# Shaping an antibody interface against Q9V1V9

The target was the protein with UniProt accession Q9V1V9, with the sequence: MSFVVIITGIPGVGKSTITRLALQRTKAKFKLINFGDLMFEEAVKAGLVNHRDEMRKLPLEIQRDLQMKVAKKISEMARQQPILLDTHATIKTPHGYLLGLPYEVIKTLNPNFIVIIEATPSEILGRRLRDLKRDRDVETEEQIQRHQDLNRAAAIAYAMHSNALIKIIENHEDKGLEEAVNELVEILDLAVKEYA

The starting binder was an antibody Fv, with the sequences: VH: QVQLVQSGAEVKKPGASVKVSCETSGYTFTSYGISWVRQAPGHGLEWMGWISAYNGNTNYAQKLQGRVTMTTDTSTSTAYMELRSLRSDDTAVYYCARDRYYYYGMDVWGQGTLVTVSS VL: DIQMTQSPSSVSASVGDRVTITCRASQGISSWLAWFQHKPGKAPKLLIYAASSLQSGVPSRFSGSGSGTDFTLTISSLQPEDFATYYCQQADSFPYTFGQGTRLEIK

The two are predicted to dock like this:
């Protein structure tokens, strides 16, 4: 048996903070994995790239083959330990959005949960404006909401190709952080029964 | 559909070089790698090396390091393997194979090229 | 280098028999193991990749299993065209390495 939780959210929702706190509190010994980090590791091992900035330049077919290798690796790791998988639901390209996890990849990962961290557009905008380290165009609140809607739609598509349950966790101002962490912990704690 | 067609058999003297070509068709050449594998008479398969058609990066078997060079020509979708300083124990059938980054394996092979090294 | 050891070196069997060939890696290779069939005068043919995935166009009587260091190729009901030499190959890391081969002969 395996237990895989995919966690996603657009920039500014507080995903990393929620994830860190939930991992401190959960009863289960999760391994936190960034999909892109493993993609890079495998690409270096295969002699395809030397630096991470080359990853976006790889042909799509190579990226898909790497995704499949990484997915199989994660699936094997999940036989030994529950996995919390941090990944992007969509990838922006010059010509539109690409779903970050193709059908074959999702089927291989076979997640139990897809957790979507969301916040109000105004909260997201406020957090992004404070984080000036990133070289990004500033989105309006309306654009932020459309981005969250697209992220949610991608997660639904992934769930249709697996038996994953979708859980939306709202990270609201004030008490919302504590409640969001508790909601994630409840999901992560379900893994204790699978590895007992 | 996907085809790898190799150059013809060669007879060489010790100390010479040989360059085997592998012309590909039916797929996007620059998306995959090419592995080269040989089999000497009475022996098993021996992996010689690999080249990425995407960026030209190579990895060679240690025993062949310094004697082998693998290259590609993207304009003709062709891979090449050159083996220098030939010895009689280099007599073998040499194969090219499309390499889908080794977790999908070497899925399509060329027909093989016999190289005979004799005085 | 990762050494791949096949067993047995040869097998004598009859049409219809179940045949099992094993392959052991000198270190863990996860599931990155392929099986090839090789007949004299022909190119090797990929049968199984990623330890257990059947290559397109390969008959379902072929199956692969294992992970880590120990792997198995099984032919469930041997056919006349299956008499060949079989090789395992690790694809976990460069340099790739083959097993020494297992020759399957008609009894």
């Amino acid at each position: 048996m395996s237990f895989v939780v995919i966690i996603t959210g657009i920039p500014g929702v507080g995903k990393s903070t929620i994830t860190r706190l939930a991992l401190q509190r959960t009863k289960a010994k999760f391994k936190l994995i960034n999909f892109g980090d493993l993609m890079f590791e495998e690409a270096v091992k295969a002699g395809l790239v030397n630096h991470r900035d080359e990853m976006r330049k790889l042909p799509l077919e190579i990226q898909r083959d790497l995704q499949m290798k990484v997915a199989k690796k994660i699936s094997e790791m999940a036989r030994q330990q529950p996995i919390l998988l941090d990944t992007h639901a969509t990838i922006k390209t010059p010509h539109g959005y690409l779903l970050g996890l193709p059908y074959e990849v999702i089927k291989t990962l076979n997640p139990n949960f897809i957790v979507i961290i969301e916040a109000t557009p105004s909260e997201i905008l406020g957090r992004r404006l404070r984080d000036l380290k990133r070289d990004r165009d500033v989105e309006t609140e309306e654009q932020i909401q459309r981005h969250q809607d697209l992220n949610r739609a991608a997660a639904i598509a992934y769930a249709m190709h697996s038996n994953a349950l979708i859980k939306i966790i709202e990270n609201h101002e004030d008490k919302g952080l504590e409640e969001a962490v508790n909601e994630l912990v409840e999901i992560l704690d379900l893994a204790v029964k699978e590895y007992a | 559909q996907v085809q790898l067609v190799q150059s013809g058999a060669e007879v060489k003297k010790p100390g010479a070089s040989v360059k085997v070509s592998c012309e590909t068709s039916g797929y996007t050449f620059t998306s995959y790698g090419i592995s080269w594998v040989r089999q000497a008479p009475g022996h098993g398969l021996e992996w010689m090396g690999w080249i990425s058609a995407y960026n030209g990066n190579t990895n060679y078997a240690q025993k062949l390091q310094g004697r082998v060079t693998m290259t590609t020509d993207t304009s003709t979708s062709t891979a090449y393997m050159e083996l220098r300083s030939l010895r009689s124990d280099d007599t073998a059938v040499y194969y090219c194979a499309r390499d889908r980054y080794y977790y999908y394996g070497m899925d399509v092979w060329g027909q093989g090229t016999l190289v005979t090294v004799s005085s | 280098d990762i050494q791949m050891t096949q067993s047995p070196s040869s097998v004598s069997a009859s049409v219809g028999d179940r045949v099992t060939i094993t392959c052991r890696a000198s270190q863990g290779i996860s599931s990155w193991l392929a099986w090839f069939q090789h007949k004299p005068g022909k190119a090797p043919k990929l049968l199984i990749y990623a330890a257990s995935s059947l290559q397109s166009g390969v008959p379902s009587r072929f199956s692969g299993s294992g992970s880590g260091t120990d792997f198995t190729l099984t032919i469930s009901s041997l056919q006349p065209e299956d008499f060949a030499t079989y090789y395992c190959q690790q694809a976990d890391s460069f340099p790739y390495t083959f097993g020494q081969g297992t020759r399957l002969e008609i009894k």

The site comprised two helical stretches of the target, Glu42 to Ala46 and Glu61 to Glu76, and residues between them, including Gly47, Leu48, Leu58 and Pro59 in loops. It mixed nonpolar side chains, such as Ile62, Leu66 and Met68, with charged ones, such as Asp65, Lys69 and Lys72. Residues are numbered sequentially along each chain, not by an antibody scheme.

All structures were computed, and each change in binding reflects how a structure prediction model scored the interface, not a measurement. Each candidate was compared with the parent sequence, the best design up to that point. The starting antibody could not be placed on the target with confidence.

## Heavy-chain position 101 and surrounding loops

The first candidate, heavy-chain Thr30 to Ile with Tyr101 to Phe, was as poor by the score as the parent sequence. Making both positions less polar left the binding mode unresolved, and the swaps were dropped.

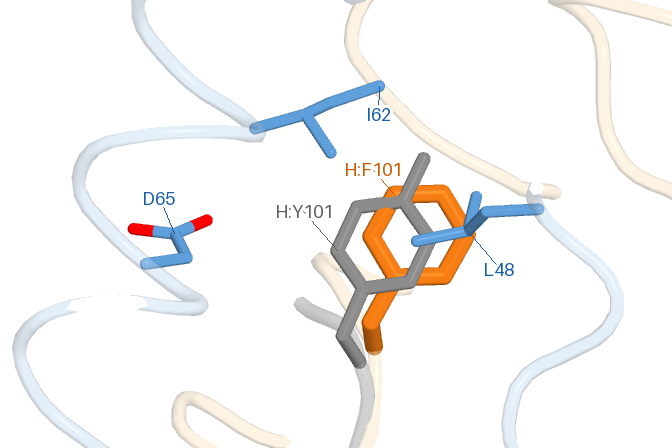
Heavy-chain Tyr101 to Phe, with the old side chain in gray, the new in orange, and target Leu48, Ile62 and Asp65 in blue. Throughout, dashed lines are the polar contacts of just the one model drawn; the text goes by what most predictions agree on, which may be fewer bonds.

Pairing heavy-chain Ser31 to His with Tyr101 to Phe left predicted affinity equally low. Again there was no reliable complex from which to read contacts.

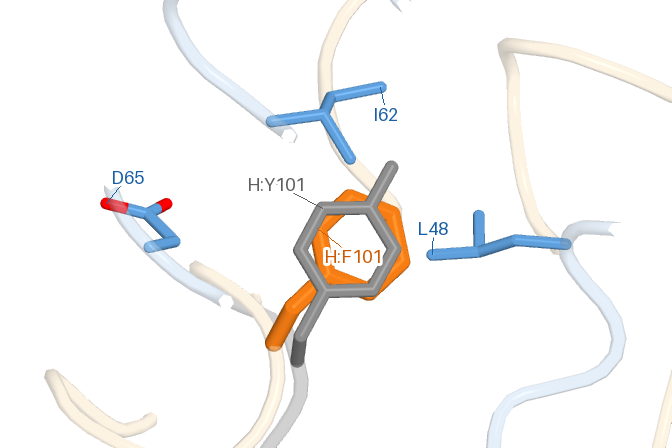
Heavy-chain Tyr101 to Phe beside target Leu48, Ile62 and Asp65.

Heavy-chain Tyr101 to Phe with light-chain Tyr96 to Trp was computed to be favorable, and became the parent sequence. A defined complex emerged, with Phe101 against target Ala46, Leu48 and Asp65, a partly nonpolar patch that plausibly suited a ring without a hydroxyl. Trp96 made no persistent contact, and Phe101 had not sufficed in the earlier pairs, so neither could take sole credit.

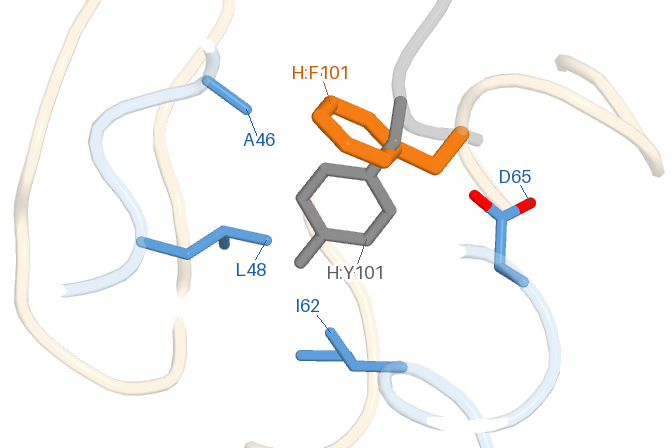
Heavy-chain Tyr101 to Phe among target Ala46, Leu48, Ile62 and Asp65.

## CDR-H3 and the light-chain aromatics

The next candidate combined heavy-chain Asn55 to Val and Tyr102 to Asn with light-chain Trp32 to Gln, and its predicted affinity was lower. In the parent sequence, Asn55 had hydrogen-bonded to the backbone of target Leu48. Tyr102 had lain against target Asp65, Leu66 and Lys69, and Trp32 against target Met68, Lys69 and Lys72. Removing an amide and two broad rings together probably cost too much of the interface, since the antibody could no longer be placed reliably.

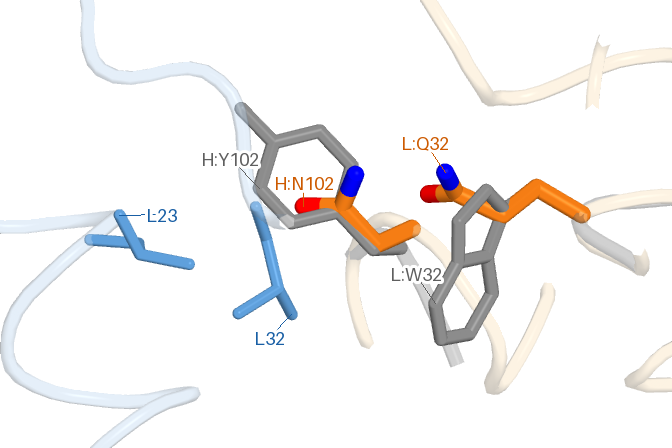
Heavy-chain Tyr102 to Asn and light-chain Trp32 to Gln, with the old binder laid onto the new pose, near target Leu23 and Leu32.

Light-chain Phe94 to Trp with Trp96 to Tyr was inferior by the score. Phe94 had only grazed target Ala46, and Trp96 had no lasting partner on the target, yet the binding mode became uncertain. These sparse contacts did not explain the loss.

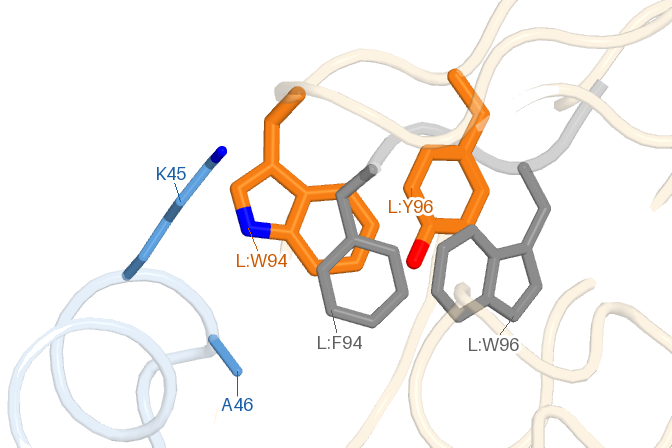
Light-chain Phe94 to Trp and Trp96 to Tyr near target Lys45 and Ala46.

Heavy-chain Asp99 to Gly with light-chain Trp96 to Tyr was computed to be roughly neutral and was not kept. Neither position engaged the target before or after, but the antibody shifted. Among other changes, heavy-chain Asn55 moved its hydrogen bond from the backbone of target Leu48 to that of Gly47, and heavy-chain Tyr54 traded a bond to the backbone of target Lys57 for packing against Leu48 and Ile62. Gains and losses may have cancelled.

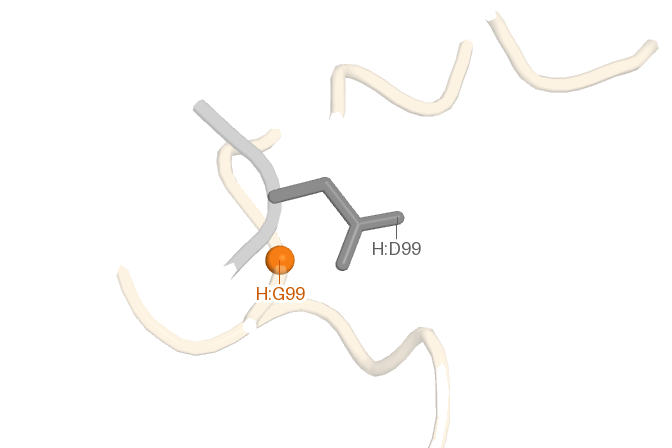
Heavy-chain Asp99 to Gly, with no target residue close enough to draw.

Three light-chain swaps, Ala91 to Tyr, Phe94 to Tyr and Trp96 to Tyr, were together expected to enhance affinity and were carried forward. None made steady contact with the target, which suggested an indirect effect on how the heavy-chain loops sat. Heavy-chain Ser31 gained a hydrogen bond to target Glu61, heavy-chain Tyr54 reached target Ile62, and heavy-chain Asn55 bonded to the backbone of target Gly47. Some packing against target Leu48 and a hydrogen bond to target Asp65 were lost.

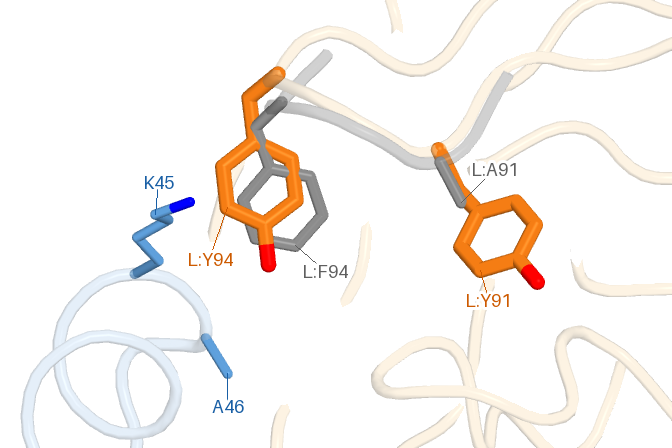
Light-chain Phe94 to Tyr and Ala91 to Tyr, with the old binder laid onto the new pose, near target Lys45 and Ala46.

Heavy-chain Arg100 to Lys, with light-chain Tyr91 to Ala and Tyr94 to Phe, gave far lower predicted affinity. Arg100 had formed a salt bridge with target Asp65, and no credible complex remained after the swaps. Lysine keeps the charge but lacks arginine's planar array of hydrogen-bond donors, which may have mattered, although the loss of Tyr91 could also have been responsible.

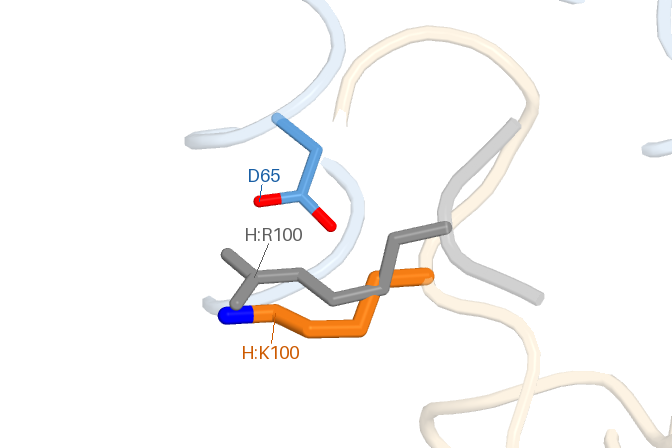
Heavy-chain Arg100 to Lys beside target Asp65.

On its own, light-chain Tyr94 to Phe was slightly superior by the score and entered the parent sequence. Neither ring held a contact with the target that would explain the gain. The result did point to the other two swaps as the likelier causes of the preceding decline.

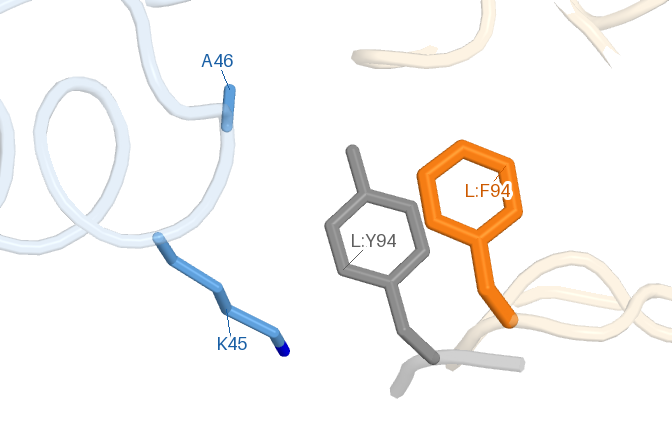
Light-chain Tyr94 to Phe near target Lys45 and Ala46.

## The surface around target Ala46

Heavy-chain Gly33 to His was computed to be favorable and was retained. Where glycine had made no stable contact, histidine hydrogen-bonded to the backbone of target Ala46. Heavy-chain Trp50 also settled against that alanine, and heavy-chain Asn55 gained a bond to the backbone of target Leu48. Carbonyls at the end of a helix often lack partners, so a donor of this reach probably suited the site.

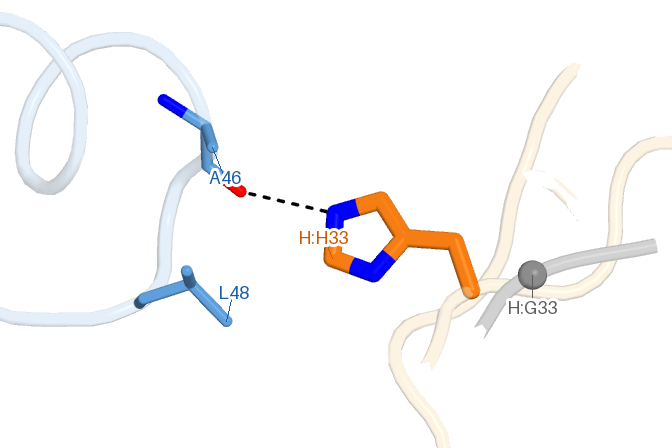
Heavy-chain Gly33 to His beside target Ala46 and Leu48.

A candidate with heavy-chain His33 to Gly and Tyr102 to Phe, plus light-chain Tyr91 to Ala, was probably inferior by the score. The three contacts that had arrived with His33 disappeared. Phe102 touched more of the target than the tyrosine had, adding Glu42, Leu48 and Leu66 among others, but the broader packing apparently did not compensate.

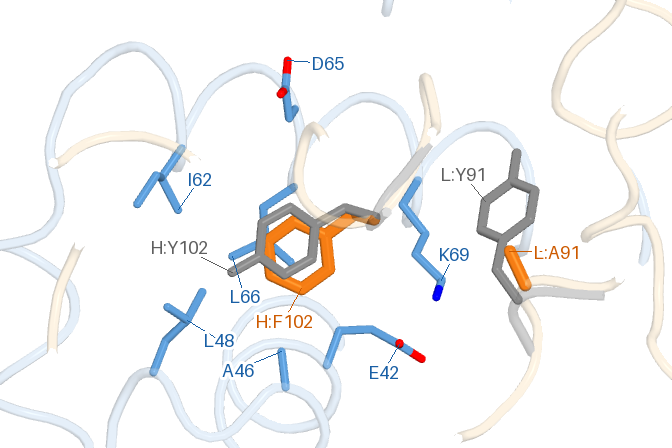
Heavy-chain Tyr102 to Phe and light-chain Tyr91 to Ala, with target residues including Glu42, Ala46, Leu48, Asp65 and Lys69.

Light-chain Tyr96 to Trp left predicted affinity about the same and was not adopted. Neither residue engaged the target steadily. Heavy-chain Thr28 gained a hydrogen bond to target Glu61 and heavy-chain Tyr104 met target Met68, perhaps offsetting lost contacts with target Ala46 and Leu48.

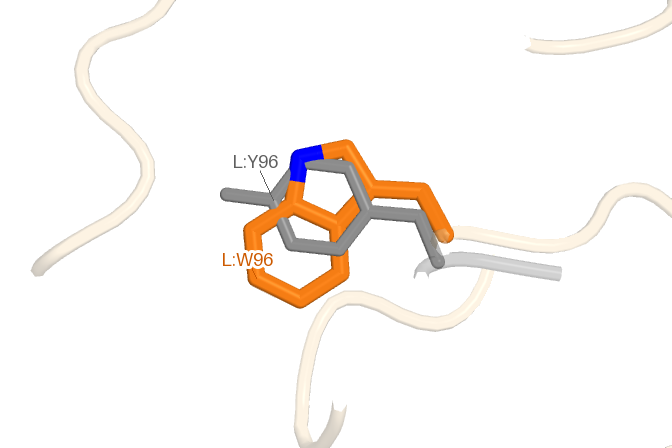
Light-chain Tyr96 to Trp, with no target residue near enough to show.

Heavy-chain His33 to Ile and Phe101 to Leu, with light-chain Tyr91 to Ala, were expected to reduce affinity. Ile33, whose side chain cannot hydrogen-bond, rested against target Ile62, while Leu101 touched target Asp65 instead of Ala46 and Ala91 brushed target Lys69. Contacts in CDR-H2 rearranged, and heavy-chain Ser31 lost its bond to target Glu61. A poorer fit around target Ala46 was one plausible cause, though no swap was isolated.

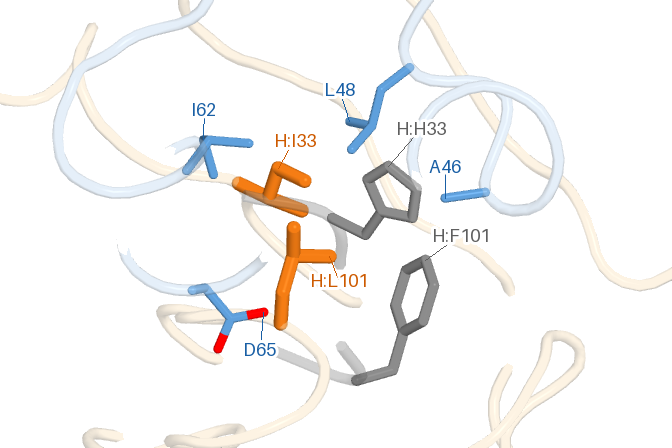
Heavy-chain Phe101 to Leu and His33 to Ile among target Ala46, Leu48, Ile62 and Asp65.

## The edges of the site

Heavy-chain Asn57 to Arg made little difference by the score, and the parent sequence stood. A hydrogen bond to the backbone of target Gly47 gave way to simple packing against that residue. Contacts with target Glu61 and Ala46 also lapsed elsewhere, without an evident penalty.

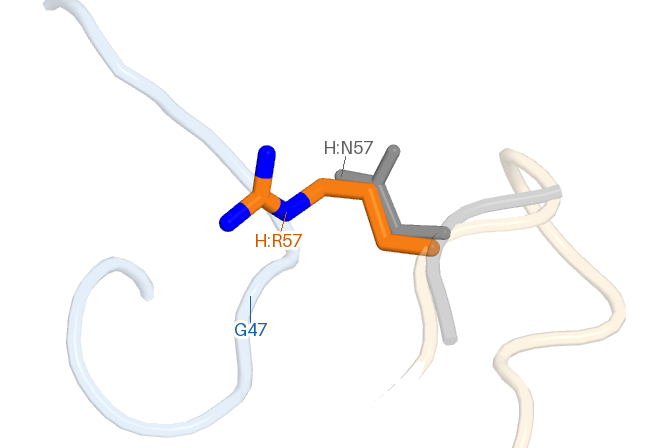
Heavy-chain Asn57 to Arg beside target Gly47.

Combining heavy-chain Ser31 to Thr and Asn57 to Arg with light-chain Ser93 to Thr was computed to be about neutral, and none was kept. Thr31 preserved the hydrogen bond to target Glu61 and added packing against Glu61 and Ile62. Arg57 now bonded to target Asn50, while Thr93, like the serine, had no steady target contact. Heavy-chain Phe101 again left target Ala46, and the added contacts brought no net advantage.

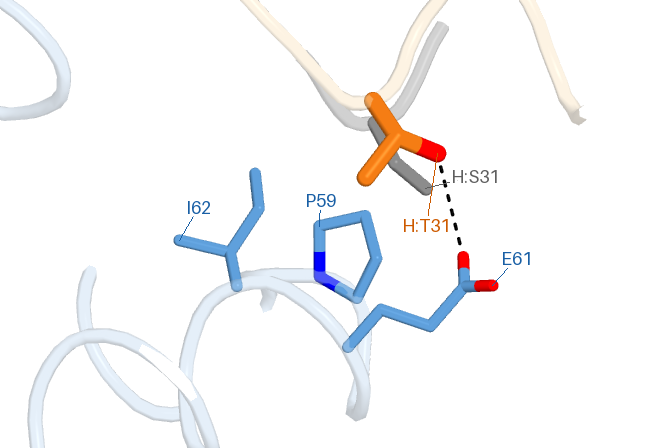
Heavy-chain Ser31 to Thr beside target Pro59, Glu61 and Ile62.

With heavy-chain Ser31 to Ile and Tyr103 to Val, and light-chain Ser31 to Glu, predicted affinity was slightly higher, and all three were kept. Heavy-chain Ile31 exchanged the hydrogen bond to target Glu61 for packing across Pro59, Glu61 and Ile62. Val103 still lay against target Met68 and Lys69 but no longer reached Lys72. That lysine formed a salt bridge with light-chain Glu31, whereas the serine had bonded to target Glu76. Heavy-chain Tyr102 also gained hydrogen bonds to the backbone of target Glu42 and Ala43. Nonpolar packing at one edge and charge pairing at the other may both have contributed.

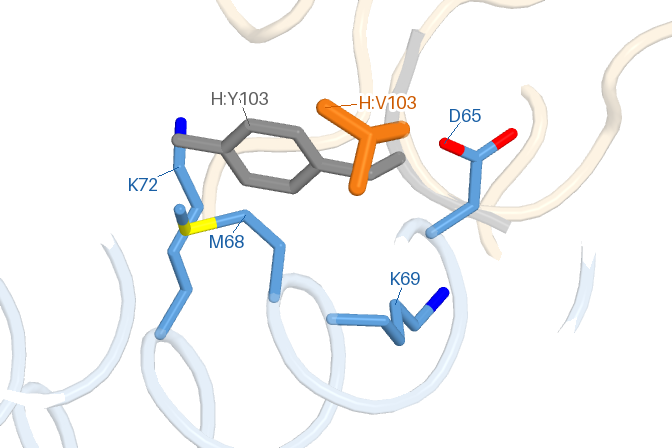
Heavy-chain Tyr103 to Val among target Asp65, Met68, Lys69 and Lys72.

## The interface as a whole

This last candidate was the best overall, far superior to the start by the score, with the sequences: VH: QVQLVQSGAEVKKPGASVKVSCETSGYTFTIYHISWVRQAPGHGLEWMGWISAYNGNTNYAQKLQGRVTMTTDTSTSTAYMELRSLRSDDTAVYYCARDRFYVYGMDVWGQGTLVTVSS VL: DIQMTQSPSSVSASVGDRVTITCRASQGISEWLAWFQHKPGKAPKLLIYAASSLQSGVPSRFSGSGSGTDFTLTISSLQPEDFATYYCQQYDSFPYTFGQGTRLEIK

It differed from the start at heavy-chain Ile31, His33, Phe101 and Val103 and at light-chain Glu31 and Tyr91. Its interface was predicted with moderate confidence.

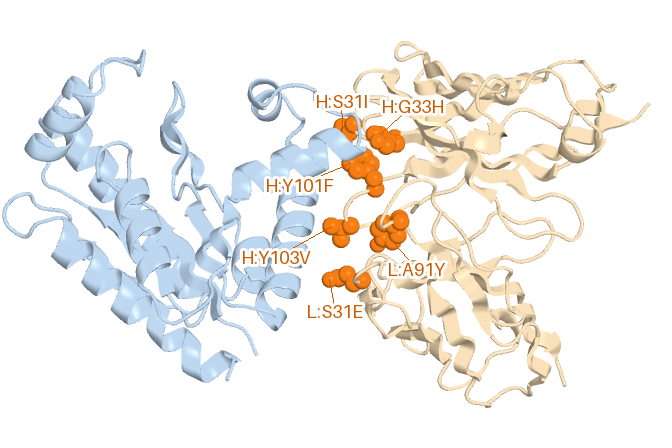
The final complex, with the target in pale blue, the binder in pale orange, and side chains that differ from the start as orange spheres.

The predictions favored a binder that offered hydrogen bonds to the target backbone from Ala46 to Leu48, through heavy-chain His33, Asn55 and Asn57. Histidine had the clearest support, having been introduced alone, while position 57 also tolerated arginine. Aromatic rings at heavy-chain positions 50, 54, 101 and 102 covered the neighboring nonpolar surface, and heavy-chain Arg100 paired with target Asp65. Light-chain Trp32 lay along target Lys69 and Lys72. At the edges, the predictions slightly favored branched nonpolar side chains at heavy-chain positions 31 and 103 together with an acid at light-chain position 31.

The changes to avoid, all tested only in combination, were small polar replacements for heavy-chain Tyr102 and light-chain Trp32, lysine for heavy-chain Arg100, and removal of heavy-chain His33 or light-chain Tyr91. That last residue made no steady target contact, which suggested that the predictions favored support behind the binding loops as well as the contacts themselves.